Interviewer: How does a small helical protein hold on to a surface that mixes exposed aromatic rings, glycine-containing loops and a cluster of acidic side chains? That is the problem posed by this site on a NUDIX domain-containing protein from Planococcaceae.

The target sequence is: MVKKRGEVWLGAGAIVVNERGELLVVEKEYGGLKGLWSFPAGFVDKGETVDEAAIREVKEETGIDCRIEGVCGVRTGVLANDVSDNLVLFFATPLAEGPLERAIGEIRRVAWLTPEELLRSAKSAAIVVEFCQEMRRASFAEVETFHPGKQFGYQSYKLFKA

The starting minibinder, 89 residues long, is: PARSPAEILEVDDADELARALLDYFEEAGGADPDRLAYWRRQHEGGELDPVQRDLFLTFLLKAARRQGGEAARRLIEATMNLRDLYEAQ

Backbone model:
Amino acid sequence: MVKKRGEVWLGAGAIVVNERGELLVVEKEYGGLKGLWSFPAGFVDKGETVDEAAIREVKEETGIDCRIEGVCGVRTGVLANDVSDNLVLFFATPLAEGPLERAIGEIRRVAWLTPEELLRSAKSAAIVVEFCQEMRRASFAEVETFHPGKQFGYQSYKLFKA
Amino acid sequence: PARSPAEILEVDDADELARALLDYFEEAGGADPDRLAYWRRQHEGGELDPVQRDLFLTFLLKAARRQGGEAARRLIEATMNLRDLYEAQ
């Protein structure tokens, strides 16, 4: 007897903050976030760590290269069909100011908006509003040069802690 | 053999278009074979629900963008056609 486990999703995204204090946000073309400002995010692919997925998704959806500062939040929930839906969010900074390049078909618009602009907008997703209400920049940084031991067989390993 | 991106653009049935796109990416590469197999299995189970459709569209758009060039542009357009067909149902 093998019990069927419900699906477990793992996503990663980033709150990218530039030197002017503006946040990088995307407006989706479809789905539950259609028409709302949200943070760039997507599923973690095989072969990458969650922070690598966040960087990749920011680049794919917005054209921006960024550096991870640390974990700033986890959003976790269970959907009506029992799917465990999990998202790790990072604070990040852009490596350079460059042109915004939206992922055509998926992303309707990309913008740099201040927390104040996002709070005034009727279009901001709830998670965006939550972060903008108190922009605390604290995050759990990556522990440098940490490895749990060869017996576990990791090809890549990172620890983020307070 | 899989249809060309130009031929895929002319498909006007949602199920046929979804299969044509999956066939294309399976032959051309650039998409994770495990994710391709997953989406084929979901289609075998009947019509995708709205959440599955959104996830499928996102998967297809990412696969299309990885093709590059004219192929990417046509496959993105074909995937947007699929979105429109889903919305018309």

Designer: Rings need covering, glycines leave backbone exposed, and charges need partners or water. The binder starts with helix 4 running past target Trp9, Phe43, Tyr30 and the acidic cluster, while helix 5 meets the target loop around Gly105. Every structure and outcome here is a computed view of the interface, not a laboratory measurement. Each mutant is compared with the template, meaning the best design so far.

Interviewer: Is Leu55→Ile harmful or helpful to the complex?

Designer: Neither; it is predicted to be roughly neutral. Leucine and isoleucine at this helix 4 position both rest against target Trp9 and Phe43. Moving the branch point keeps the size and greasiness, which seems to be enough for these rings. The template keeps leucine.

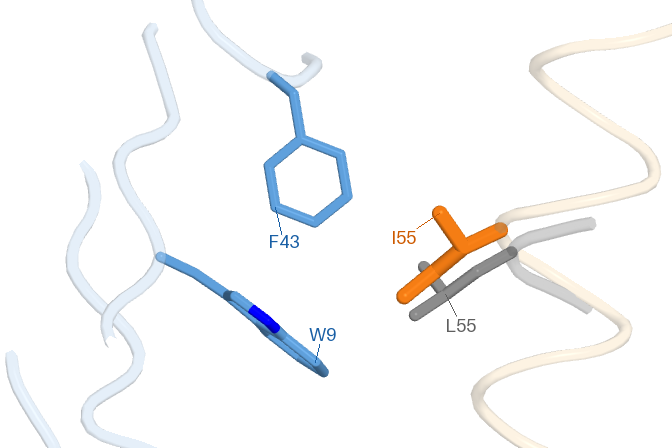
Leu55→Ile beside target Trp9 and Phe43, with the old side chain gray, the new one orange and target residues blue. Only one of the repeated predictions is pictured each time, with dashes for its possible hydrogen bonds; the text counts only contacts that most of the models share.

Interviewer: If the binder carried Met80→Ile, would its binding get stronger?

Designer: Yes, it is predicted to get stronger. Both side chains reach from helix 5 to target Gly105, and elsewhere binder Asp54 loses its touch on target Gly31. A stiffer, branched residue may settle more readily against the loop, though the contacts alone don't explain the gain. Ile80 enters the template.

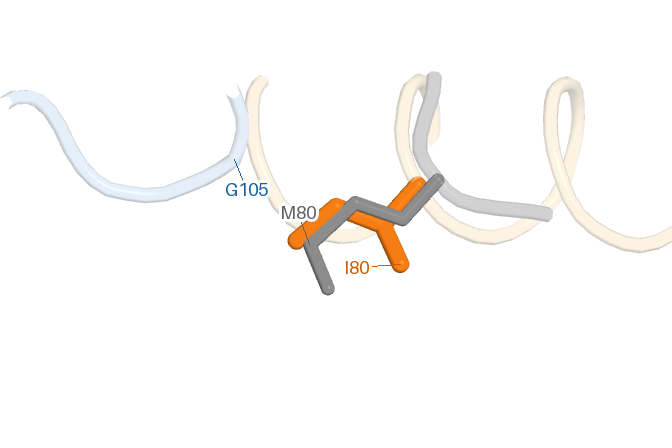
Met80→Ile beside target Gly105.

Interviewer: Does Leu57→Ile with Arg65→Glu improve binding, or is the pair a liability?

Designer: It's a severe predicted liability, with no reliable bound arrangement. In the template's helix 4, Leu57 lies against target Tyr30, and Arg65 forms salt bridges with target Glu60 and Glu106. Putting an acid between those acids probably causes repulsion, but its effect can't be separated from that of Ile57. Neither change is kept.

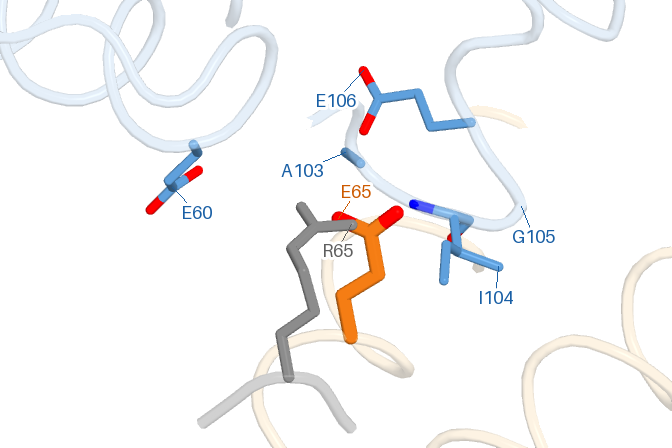
Arg65→Glu with target Glu60 and the loop from Ala103 to Glu106.

Interviewer: Are Thr58→Arg, Arg65→Thr, Ile76→His and Ile80→Thr together harmful or helpful?

Designer: Very harmful in the prediction, which can no longer place the binder with confidence. In the template, Thr58 hydrogen-bonds to target Tyr30, Arg65 pairs with the acids, and Ile76 and Ile80 on helix 5 cover target Ile104 and Gly105. Crowding at 58, the lost charge at 65 and a more polar helix 5 could all contribute. The template stands.

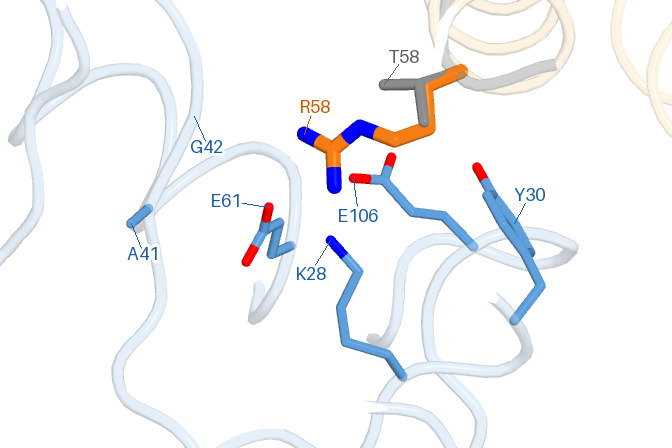
Thr58→Arg laid onto the template's pose, near target Lys28, Tyr30, Glu61 and Glu106.

Interviewer: With Arg65→Val, Arg66→Ser, Arg83→His and Glu87→Ala, would binding get stronger?

Designer: No, it is expected to weaken greatly, and no convincing complex emerges. Helix 4 gives up the arginines that pair with target Glu60, Glu106 and Asp45. On helix 5, the original Arg83 lies against target Tyr30, while Glu87 only grazes target Lys34. Removing so much positive charge opposite an acidic surface is a plausible cause. All four changes are dropped.

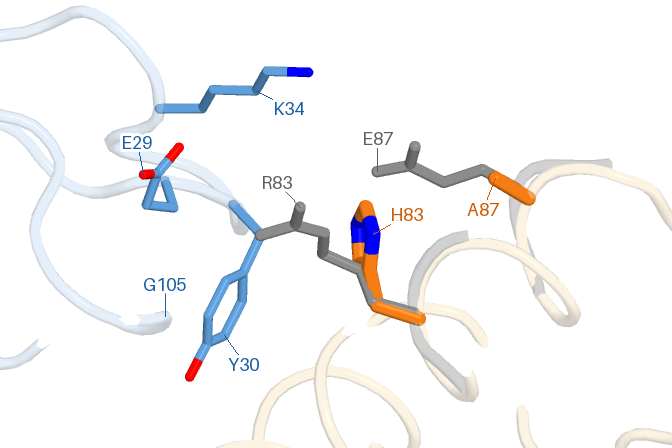
Arg83→His and Glu87→Ala laid onto the template's pose, near target Glu29, Tyr30, Lys34 and Gly105.

Interviewer: Does Asp32→Trp improve binding, or is it a liability?

Designer: It's a major liability for modelled binding, leaving the binder's placement uncertain. Asp32 sits in a binder loop and forms a salt bridge with target Lys46. Tryptophan removes the charge and adds a large ring, so either the lost pairing or a disturbed loop could be responsible. Asp32 stays.

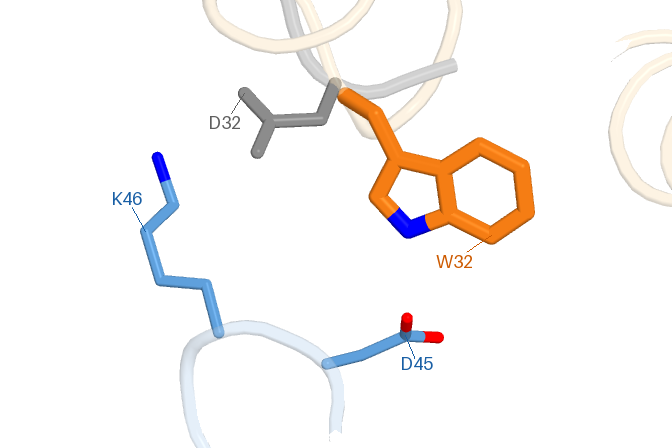
Asp32→Trp laid onto the template's pose, beside target Asp45 and Lys46.

Interviewer: Is the combination of Asp54→Glu, Leu57→Ala, Arg65→Gln and Ile80→Gln harmful or helpful?

Designer: Strongly harmful, by prediction, with no dependable pose to inspect. Template Asp54 and Leu57 both touch target Tyr30, and alanine would cover less of that ring. Glutamine can hydrogen-bond, but it replaces neither the charge of Arg65 nor the nonpolar surface that Ile80 offers target Gly105. Any of these may matter, and the template is unchanged.

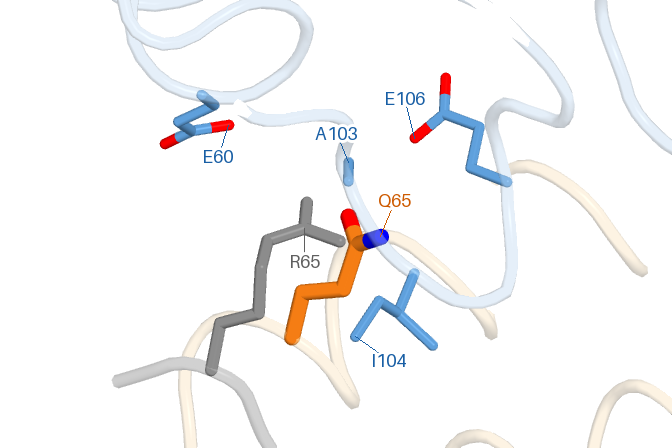
Arg65→Gln with target Glu60, Ala103, Ile104 and Glu106.

Interviewer: If the binder carried Asp54→Ser and Leu61→Phe, would it bind more strongly?

Designer: Yes, computed binding improves. On helix 4, Ser54 still touches target Tyr30, and Phe61 meets target Tyr30, Gly105 and Glu106 just as leucine does. Elsewhere, binder Tyr38 gains contact with target Glu7, and binder Glu87 pairs with target Lys34. The broader ring may fill the space between tyrosine and loop better, although serine could share the credit. Both changes join the template.

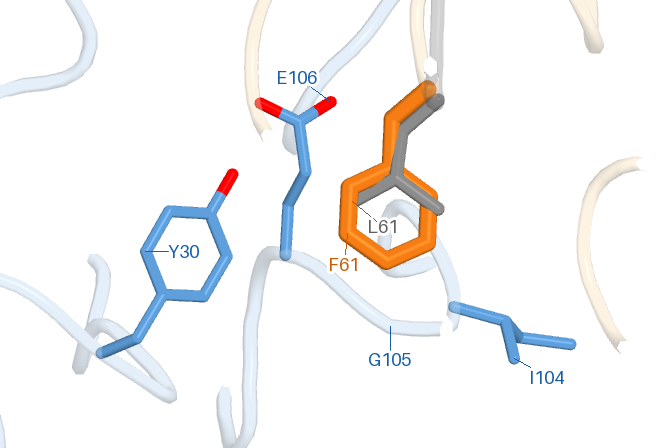
Leu61→Phe among target Tyr30, Ile104, Gly105 and Glu106.

Interviewer: Do Leu55→Trp, Thr58→Lys, Ile80→Ser and Arg83→Trp improve binding, or are they a liability?

Designer: They're a large predicted liability, and the binder shifts on the target. Trp55 keeps target Trp9 and Phe43 and adds Gly42. Lys58 trades hydrogen bonds to target Tyr30 for salt bridges with target Glu57, Glu61 and Glu106. Ser80 scarcely reaches target Gly105, and Trp83 lies on target Tyr30 and Gly31 without arginine's hydrogen bond to the Gly105 backbone. Binder Ser54 also leaves Tyr30. The new salt bridges apparently can't repay what is disturbed around those loops, so nothing is kept.

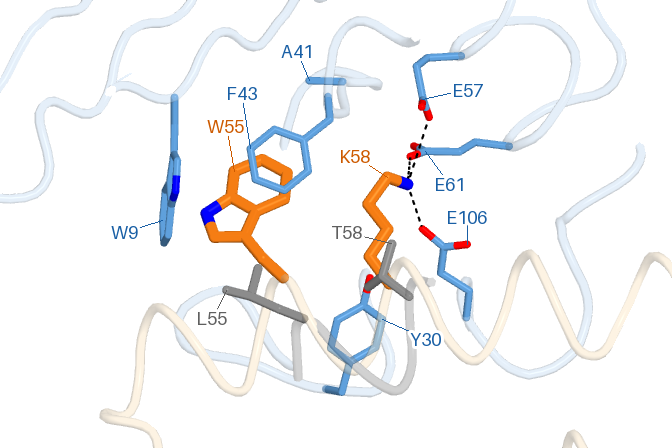
Thr58→Lys and Leu55→Trp with target Trp9, Tyr30, Phe43, Glu57, Glu61 and Glu106.

Interviewer: Is going back with Ile80→Met harmful or helpful?

Designer: Neither; the prediction is about level. Both residues touch target Gly105. Isoleucine's earlier advantage doesn't show alongside Ser54 and Phe61, which suggests that the preference depends on the surrounding residues. The template retains Ile80.

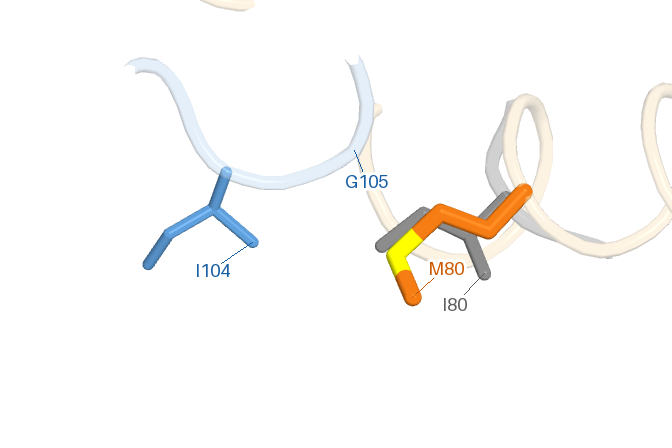
Ile80→Met beside target Ile104 and Gly105.

Interviewer: Would Leu55→Tyr, Phe61→Asn, Arg66→Tyr and Ile80→Trp make binding stronger?

Designer: No, predicted binding falls sharply, and the binder finds no well-defined position. Asparagine removes the ring lying against target Tyr30, and Tyr66 lacks the charge to pair with target Asp45. Larger rings at 55 and 80 may also crowd target Trp9, Phe43 and Gly105. No single change can be blamed, and none carries forward.

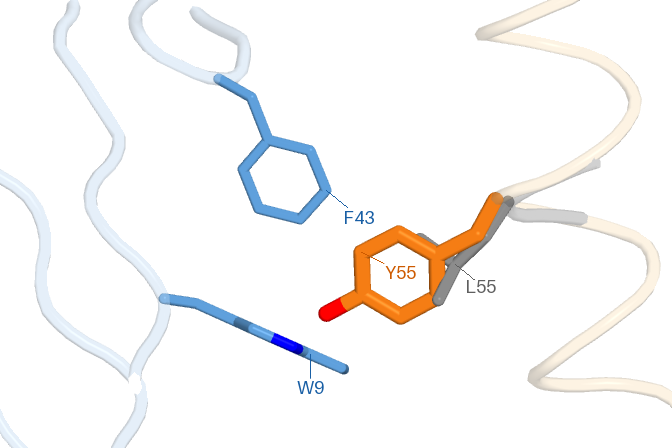
Leu55→Tyr laid onto the template's pose, beside target Trp9 and Phe43.

Interviewer: Does Arg35→Lys with Leu55→Ile improve binding, or is it a liability?

Designer: Neither; it's computed to be neutral. Arg35 on helix 3 has no steady partner, whereas Lys35 forms a salt bridge with target Asp45. Ile55 keeps target Trp9 and Phe43, and binder Val51 now touches Trp9 too. An added ion pair may barely repay the cost of displacing water from its charges. The template stays as it is.

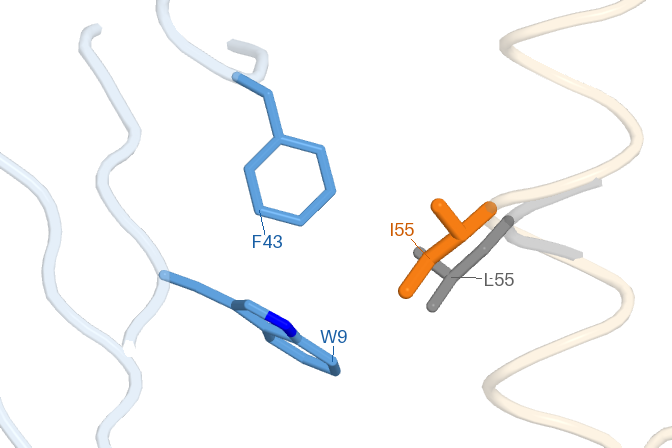
Leu55→Ile against target Trp9 and Phe43.

Interviewer: Are Phe61→Tyr and Arg83→Ser harmful or helpful?

Designer: Harmful, according to the prediction. Tyr61 keeps the phenylalanine's contacts and adds a hydrogen bond to the backbone of target Gly105. Ser83, however, loses both arginine's bond to that backbone and its contact with target Tyr30. That loss may outweigh the gain, though tyrosine isn't seen on its own. Phe61 and Arg83 remain.

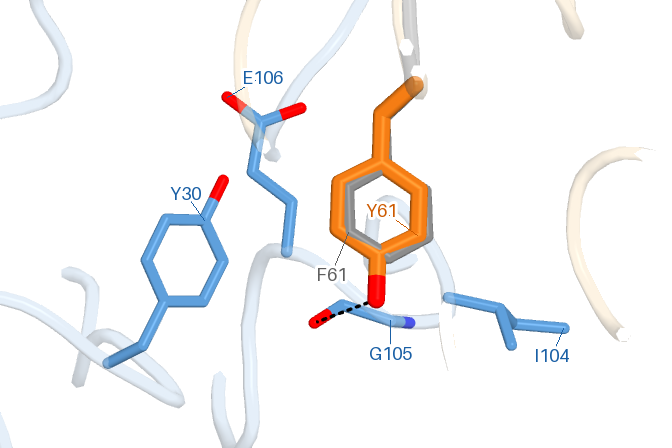
Phe61→Tyr among target Tyr30, Ile104, Gly105 and Glu106.

Interviewer: If the binder carried Ser54→Phe and Ile80→Leu, would binding get stronger?

Designer: No, it is predicted to be much weaker, without a trustworthy bound structure. Ser54 sits against target Tyr30, where a phenyl ring may not fit. Leucine opposite target Gly105 looks milder, since both isoleucine and methionine are accepted there, but its different shape could still matter. Both changes are discarded.

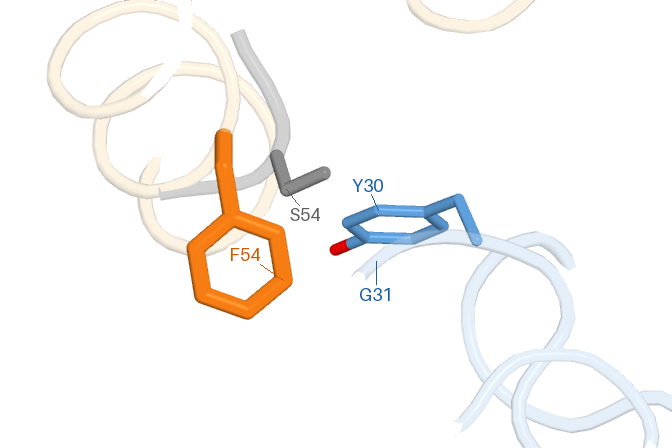
Ser54→Phe laid onto the template's pose, beside target Tyr30 and Gly31.

Interviewer: Do Arg35→Lys, Trp39→Phe, Gln52→Met and Leu55→Ile improve binding, or are they a liability?

Designer: They improve predicted binding. Lys35 now lies against target Trp9 and Phe43, and Met52 on helix 4 reaches Trp9, where neither old residue has a steady contact. Ile55 keeps both rings, while position 39 on helix 3 has no lasting target contact either way. Binder Tyr38 gains contact with Trp9 and moves its hydrogen bond from target Glu7 to Asn81. Binder Arg41 pairs with Glu7, and binder Lys62 moves away from target Arg56 and Glu60.

Enclosing Trp9 more fully is a likely explanation. Since Lys35 with Ile55 is neutral, the gain seems to need Met52, Phe39 or both. All four enter the template.

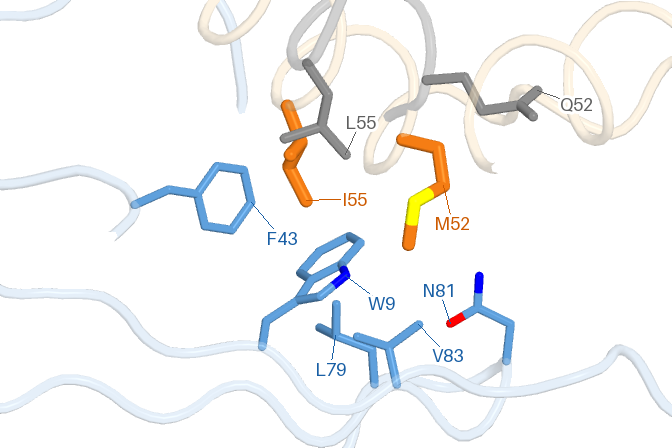
Leu55→Ile and Gln52→Met with target Trp9, Phe43, Leu79, Asn81 and Val83.

Interviewer: Is Met52→Ser harmful or helpful?

Designer: Harmful to the modelled complex. Serine loses target Trp9 and only brushes target Asn81. Binder Tyr38 gains contact with target Val83, and binder Arg66 pairs with target Glu57, but these don't compensate. This single change suggests that methionine's long, nonpolar reach to the ring matters, so Met52 stays.

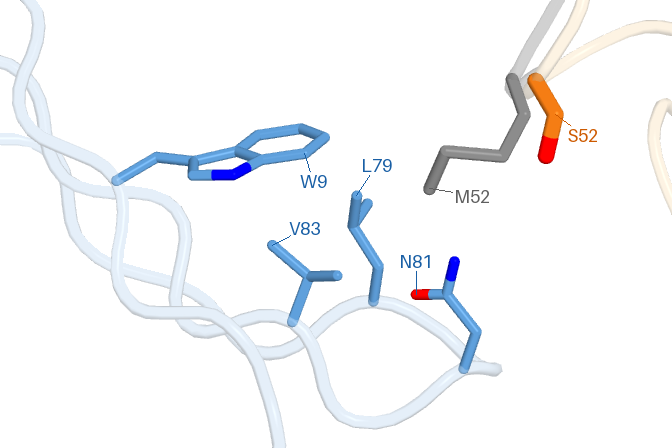
Met52→Ser near target Trp9, Leu79, Asn81 and Val83.

Interviewer: With Leu57→Gln and Arg66→Tyr, would binding get stronger?

Designer: No, it is expected to weaken a great deal. Gln57 still touches target Tyr30, but with a more polar surface. Tyr66 has no stable partner, giving up arginine's salt bridges to target Asp45 and Glu60. Binder Asp34 also loses target Lys46, and binder Ser54 loses Tyr30. New links from binder Lys62 to target Glu60 and from binder Arg65 to the target Ile104 backbone don't make up the difference. Both changes may contribute, and neither is kept.

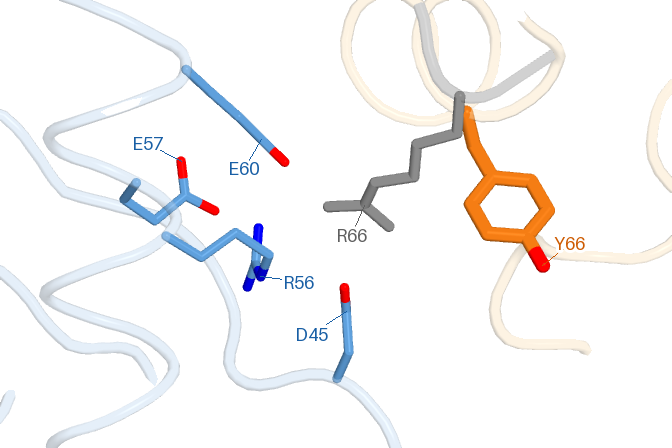
Arg66→Tyr with target Asp45, Arg56, Glu57 and Glu60.

Interviewer: Which design is best overall?

Designer: The one carrying Arg35→Lys, Trp39→Phe, Gln52→Met, Asp54→Ser, Leu55→Ile, Leu61→Phe and Met80→Ile. It is predicted to bind far better than the start, with a confidently modelled interface.

Its sequence is: PARSPAEILEVDDADELARALLDYFEEAGGADPDKLAYFRRQHEGGELDPVMRSIFLTFLFKAARRQGGEAARRLIEATINLRDLYEAQ

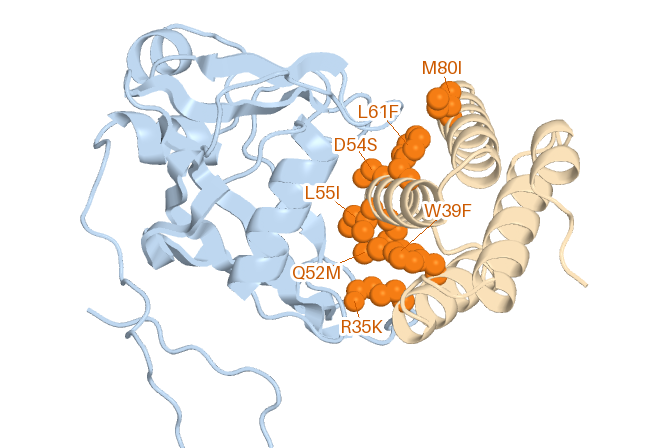
The whole final complex, with the target pale blue, the binder pale orange and side chains that differ from the start as orange spheres.

Interviewer: What does this target want from a binder?

Designer: The predictions favor close cover for its aromatic rings and positive charge facing its acids. Around target Trp9 and Phe43, that means a long nonpolar Met52 and leucine or isoleucine at 55, flanked by Lys35 and Tyr38. Around target Tyr30 and Gly105, they favor a small residue at 54, nonpolar Leu57, hydrogen-bonding Thr58, aromatic Phe61, isoleucine or methionine at 80, and Arg83 reaching the loop's backbone. Binder Lys62, Arg65 and Arg66 face the acidic cluster, while binder Asp34 and Glu87 answer target Lys46 and Lys34.

The clearest things to avoid are tryptophan in place of Asp32 and serine in place of Met52. The predictions also disfavor mutants that remove the arginines at 65, 66 or 83, add bulk at 54 or 58, or make 57 or 80 polar, although those warnings all come from changes made in combination.